Q: The target is a carrier domain-containing protein from Pseudomonas, possibly a single domain of it: MRADISEKVMQLFVDICGFIDRSQVSEQTDFIHDFKIIDDDLTCFVMQIKWQFNLHATQADWDHITTINQIVDLIVQRS

The starting minibinder is: MNIERYRFFKESTGKIADIEADFDNLILTLRYSTGKVLILTFNDYDIFKEHVSALMELLRSKGFEEI

A: All structures and outcomes here are computed rather than measured, with each effect judged by comparing predicted interfaces.

Q: What does L30M+L58V do to the starting binder?

A: The calculation strongly disfavors it. In the parent sequence, Leu58 on the binder's helix rests against target Thr43, Val46 and Met47, while binder Leu30 in strand 3 grazes target Thr43 and Cys44. The variant has no reliable placement on the target. Valine is shorter and less suited to a helix, which may contribute, but the substitutions cannot be judged separately.

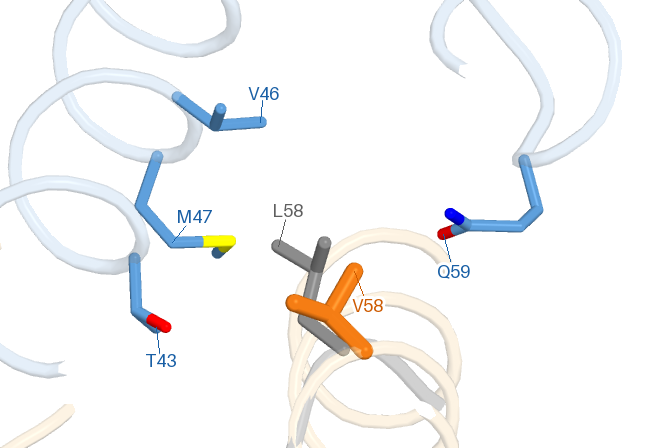
L58V is overlaid on the parent pose near target Thr43, Val46 and Met47, with the old side chain gray, the new one orange and target residues blue. Only one of the repeated predictions is pictured each time, with dashes for its possible hydrogen bonds; the text follows the consensus of the predictions, so the two can differ.

Q: What about I47P+L58P?

A: This is also strongly disfavored, and no dependable complex emerges. Both positions lie in the binder's helix, where Ile47 lightly touches target Asn54. Proline cannot donate a backbone hydrogen bond, so it probably distorts the helix that presents Leu58 to the target.

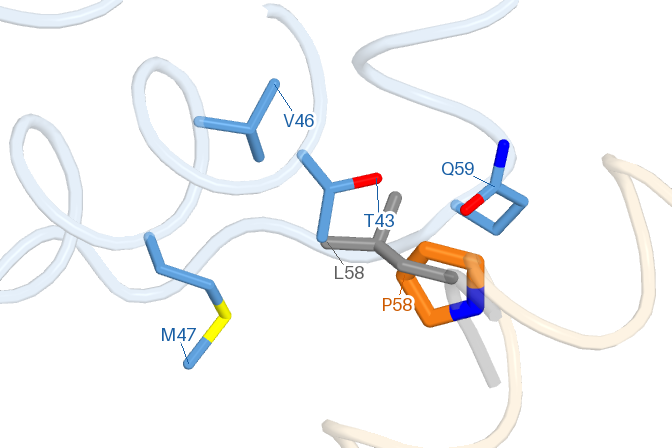
L58P is overlaid on the parent pose beside target Thr43, Val46 and Met47.

Q: How does Y32F+L58M fare?

A: The calculation favors it, and it becomes the parent sequence. In binder strand 3, Phe32 keeps tyrosine's contact with target Asp40 and adds Thr43. Binder Met58 covers the same target residues as leucine: Thr43, Val46 and Met47. Losing the hydroxyl may let the ring settle closer, and flexible methionine may fit the patch better, though neither earns the credit alone.

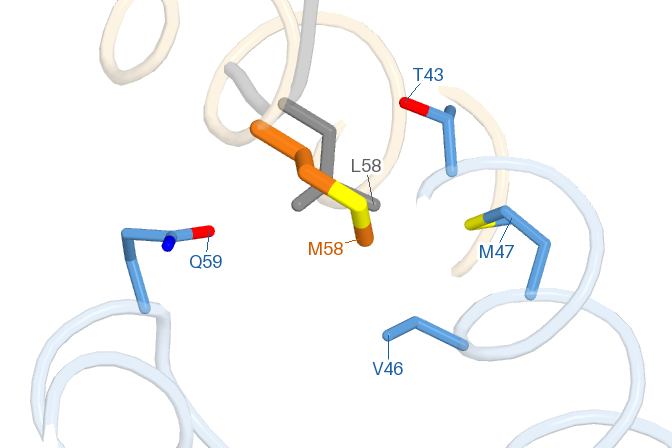
L58M is shown with target Thr43, Val46, Met47 and Gln59.

Q: And E50H+H51Y, in the binder's helix?

A: It is heavily disfavored. Binder Glu50 hydrogen-bonds to target His56, whereas His50 only lies against it. Binder Tyr51 keeps histidine's contacts with target Met47 and Trp51 and adds hydrogen bonds to the backbone of target Lys50 and Trp51. Elsewhere, binder Lys15 loses its salt bridge to target Asp40. The lost polar interactions may outweigh the new ones.

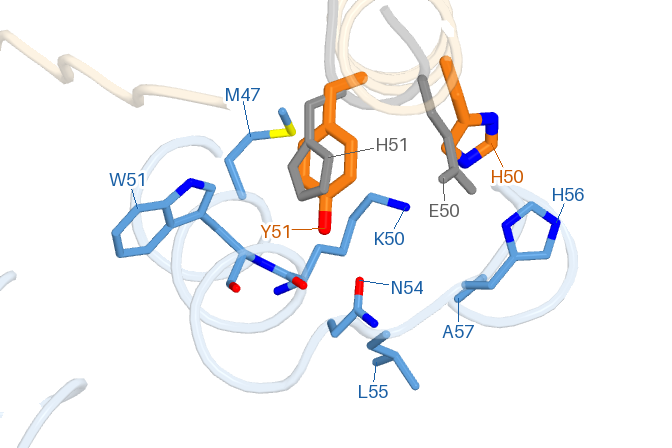
E50H+H51Y is shown with target Met47, Lys50, Trp51 and His56.

Q: What happens with F32W+E57D?

A: The calculation disfavors it by a wide margin and finds no convincing arrangement. In the parent sequence, binder Phe32 sits against target Asp40 and Thr43, and Glu57 on the binder's helix meets target Gln59. Tryptophan may be too bulky for the space that phenylalanine fills.

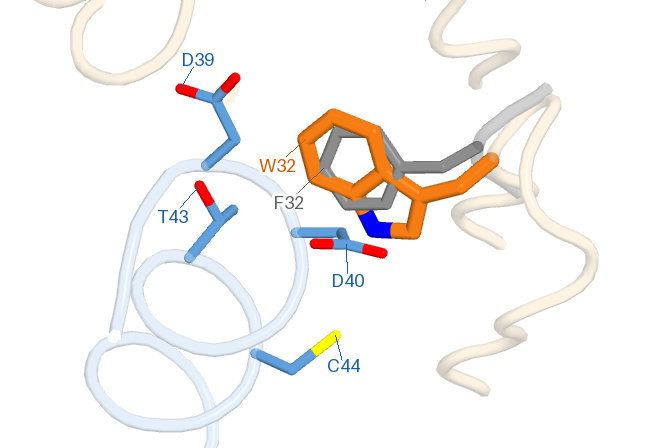
F32W is shown among target Asp39, Asp40, Thr43 and Cys44.

Q: What if the pair is E57D+K62H?

A: This variant is favored and becomes the parent sequence. The shorter binder Asp57 only brushes target Gln59, and helix position 62 trades contact with target Asp39 for Leu42. Target Asp39 now gains packing from binder Lys10 and Lys15 and a hydrogen bond from binder Thr13, which may explain the gain. Since E57D is acceptable here, tryptophan looks the likelier problem in the previous variant.

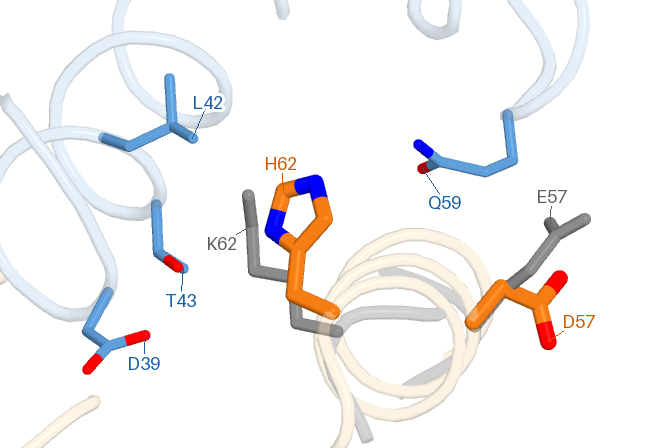
E57D+K62H is shown near target Asp39, Leu42 and Gln59.

Q: How does T34K+F64D compare?

A: It is strongly disfavored, with no trustworthy docking. Both are binder loop positions: Thr34 hydrogen-bonds to target Asp40, and Phe64 leans on target Asp39. Lysine may be unable to reproduce threonine's short hydrogen bond, and aspartate would bring negative charge toward an already acidic patch.

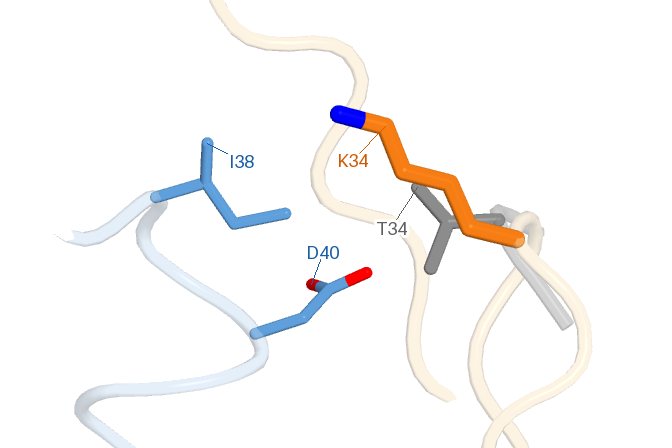
T34K is shown beside target Ile38 and Asp40.

Q: What comes of F32K+T34N?

A: The calculation sharply disfavors it and cannot place the binder with confidence. In the parent sequence, binder Phe32 spans target Asp39, Asp40, Thr43 and Cys44. Lysine complements the nearby charge but lacks the flat ring, which may matter more. Asparagine could also upset the hydrogen bond from binder position 34 to target Asp40.

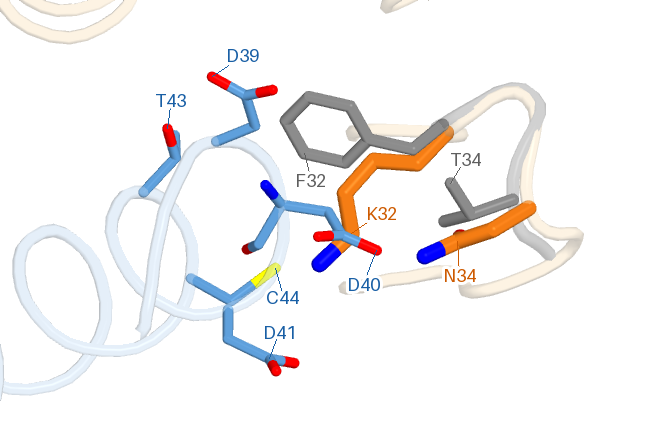
F32K+T34N is overlaid on the parent pose near target Asp39, Asp40, Thr43 and Cys44.

Q: And F32W+K36R?

A: It is strongly disfavored too, leaving no reliable complex. Binder Lys36 in strand 4 normally forms a salt bridge with target Asp41, hydrogen-bonds to the backbone of target Ile16 and lies along target Asp40 and Cys44. Arginine keeps the charge but changes the shape. Tryptophan again accompanies a large setback, suggesting limited room at binder position 32.

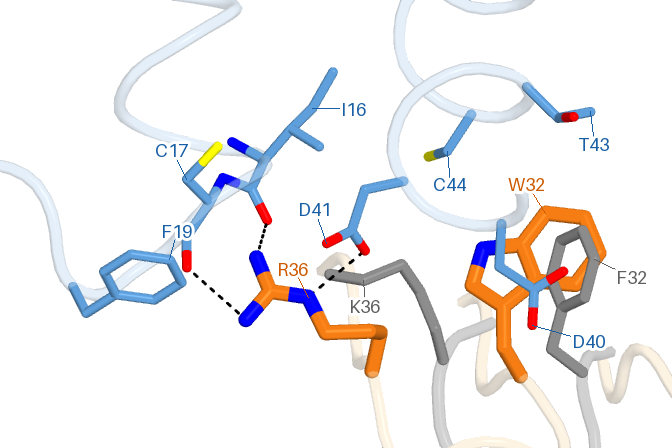
F32W+K36R is shown with target Ile16, Asp40, Asp41, Thr43 and Cys44.

Q: What is the result of T13K+L38Y?

A: The calculation heavily disfavors it, and the binder's placement becomes uncertain. The substitutions remove binder Thr13, a loop residue that hydrogen-bonds to target Asp39, and enlarge binder Leu38, which fits against target Cys44 and Gln48 from strand 4. Either a lost hydrogen bond or crowding could be responsible.

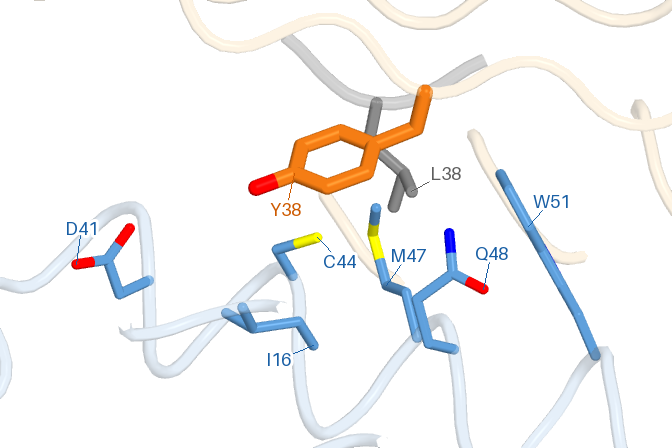
L38Y is shown near target Cys44, Met47 and Gln48.

Q: How about M56L+H62L?

A: It is favored, and both substitutions pass into the parent sequence. Binder helix position 56 has no persistent target contact before or after. Binder His62 rests on target Leu42, whereas Leu62 only skims target Asp39, Leu42 and Thr43. These contacts do not explain the gain, although leucine may stabilize the helix.

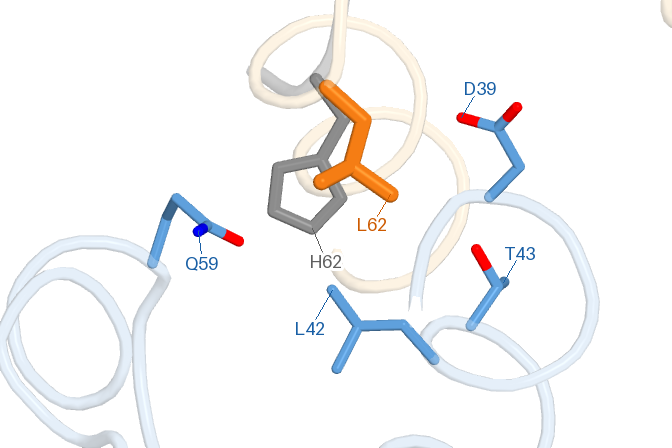
H62L is shown beside target Asp39, Leu42 and Thr43.

Q: What does T34K+M58W do?

A: The calculation disfavors it. Binder Lys34 loses threonine's hydrogen bond to target Asp40. Binder Trp58 keeps target Thr43 and Val46 and reaches target Thr58, Gln59 and Trp62, but leaves Met47. Binder Lys10 and Thr13 also lose their hold on target Asp39. The wider reach apparently fails to repay these losses.

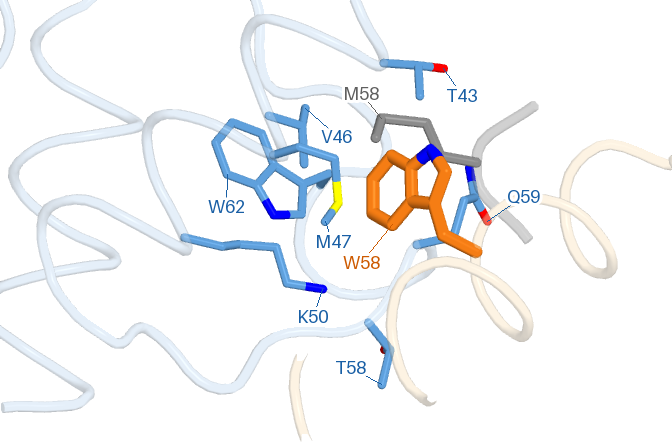
M58W is shown with target Thr43, Val46, Met47, Thr58, Gln59 and Trp62.

Q: And F32H+L59D?

A: This variant is strongly disfavored, and the binder adopts a different pose. Binder His32 meets target Ile38 instead of the patch that phenylalanine covers. On the binder's helix, Leu59 lightly touches target Thr43, while its replacement Asp59 ends up near target Asp40. Charge repulsion and the loss of nonpolar surface are both plausible causes.

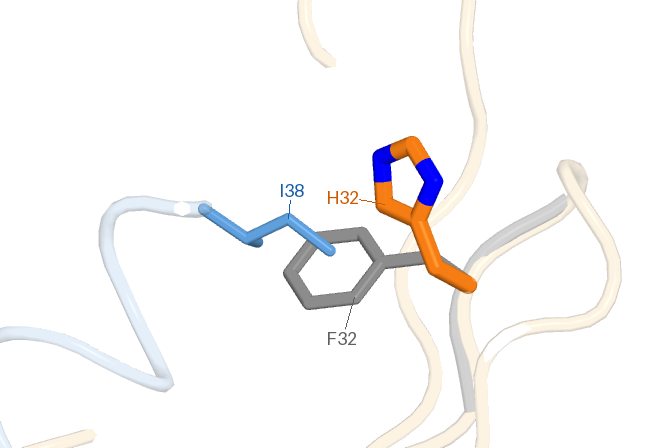
F32H is shown near target Ile38, with the old binder overlaid on the new pose.

Q: Where does L38F+H51M land?

A: It is disfavored by a large margin. Binder Phe38 still meets target Cys44 and Gln48, and binder Met51 retains histidine's contacts with target Met47, Lys50 and Trp51. Binder Ala54 loses its contact with target Lys50, but so small a change does not readily explain the result.

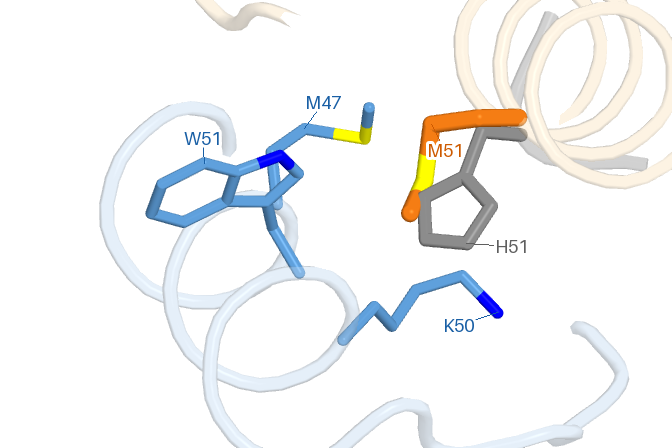
H51M is shown against target Met47, Lys50 and Trp51.

Q: What follows from I47M+E50D?

A: The calculation is essentially indifferent, so the parent sequence stays. Binder Met47 lies against target Asn54 and His56, where isoleucine only grazes Asn54. Binder Asp50 forms a salt bridge with target Lys50, which glutamate only brushes. Extra contacts along this edge seem to bring little net benefit.

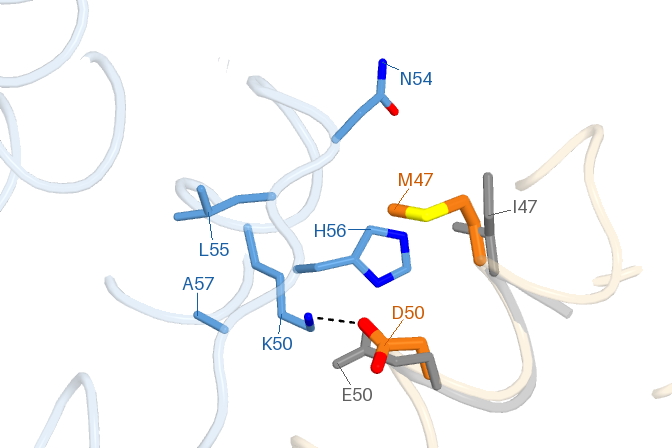
I47M+E50D is shown with target Lys50, Asn54 and His56.

Q: How does K36R+T41I turn out?

A: It is disfavored. Binder Arg36 keeps the salt bridge to target Asp41 and the hydrogen bond to target Ile16. In strand 4, binder Ile41 keeps the hydrogen bond to target Trp51, which uses the binder's backbone. However, binder Phe32 loses contact with target Cys44, perhaps because the larger arginine disturbs the local fit. An effect of isoleucine cannot be excluded.

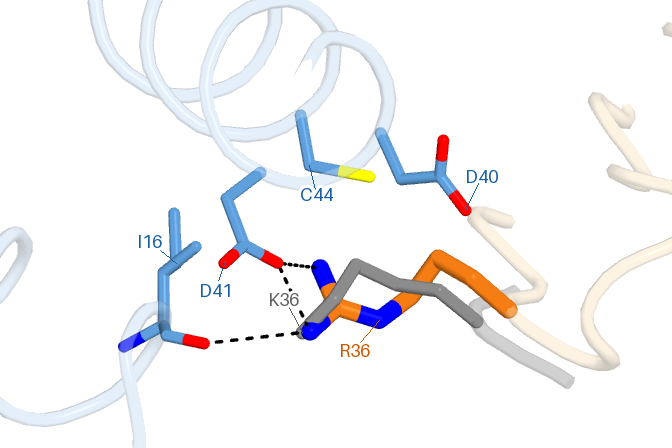
K36R is shown with target Ile16, Asp40, Asp41 and Cys44.

Q: What about L28F+K36I?

A: The calculation strongly disfavors it and yields no dependable pose. Isoleucine's side chain cannot make the bonds that binder Lys36 forms with target Asp41 and Ile16. Binder Leu28 in strand 3 only skims target Met47, but phenylalanine there might crowd the binder's own core.

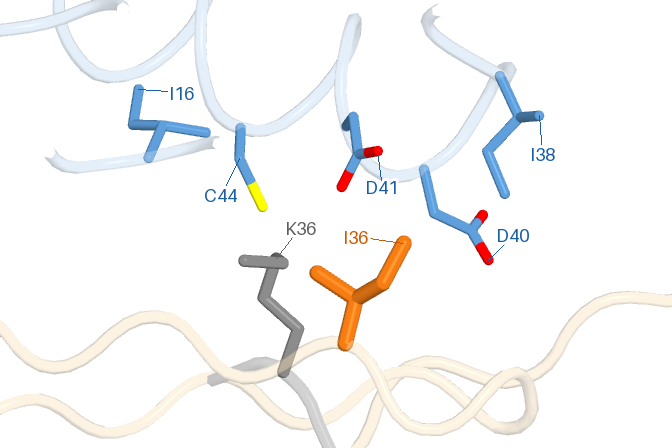
K36I is shown near target Ile16, Asp40, Asp41 and Cys44.

Q: And L30V+S53E?

A: It is neither favored nor disfavored, and is not carried forward. Binder Val30 gives up leucine's faint contact with target Thr43 and Cys44, while binder helix position 53 makes no lasting target contact with either side chain. Binder Leu38 gains contact with target Met47. Both substituted positions appear peripheral to the interface.

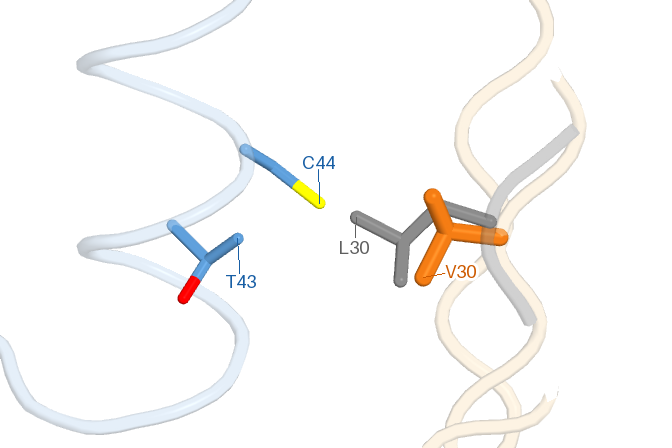
L30V is shown beside target Thr43 and Cys44.

Q: Which design is best overall?

A: It carries Y32F+M56L+E57D+L58M+K62L, has a confidently predicted interface and is strongly favored over the start: MNIERYRFFKESTGKIADIEADFDNLILTLRFSTGKVLILTFNDYDIFKEHVSALLDMLRSLGFEEI

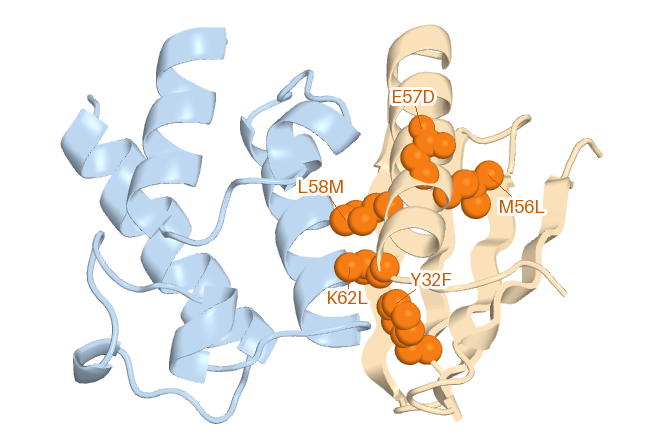
The whole final complex shows the target in pale blue and the binder in pale orange, with side chains that differ from the start as orange spheres.

Q: What does this target want from a binder?

A: The predictions favor positive charges and short hydrogen-bond donors around target Asp39, Asp40 and Asp41. Binder Lys10, Lys15 and Lys36 supply the salt bridges, and Thr13 and Thr34 add hydrogen bonds. Beside them, phenylalanine is the preferred residue tried at binder position 32, reaching target Thr43 and Cys44.

Along the target helix, the predictions favor mostly nonpolar side chains of moderate size. Binder Met58 and Leu55 cover the region around target Met47, and binder Leu38 meets target Cys44 and Gln48. Binder Leu40, Phe42 and His51 surround target Trp51, which also hydrogen-bonds to the backbone of binder Thr41.

On the binder, the predictions argue against helix prolines, tryptophan at 32 or 58, aromatic rings at 38, aspartate at 59 or 64, and replacing Lys36 or His51. Variants with lysine at 13, 32 or 34 are disfavored despite the acidic surface nearby. Because the substitutions come in pairs, these preferences are inferences, but they suggest that added charge cannot make up for lost local fit.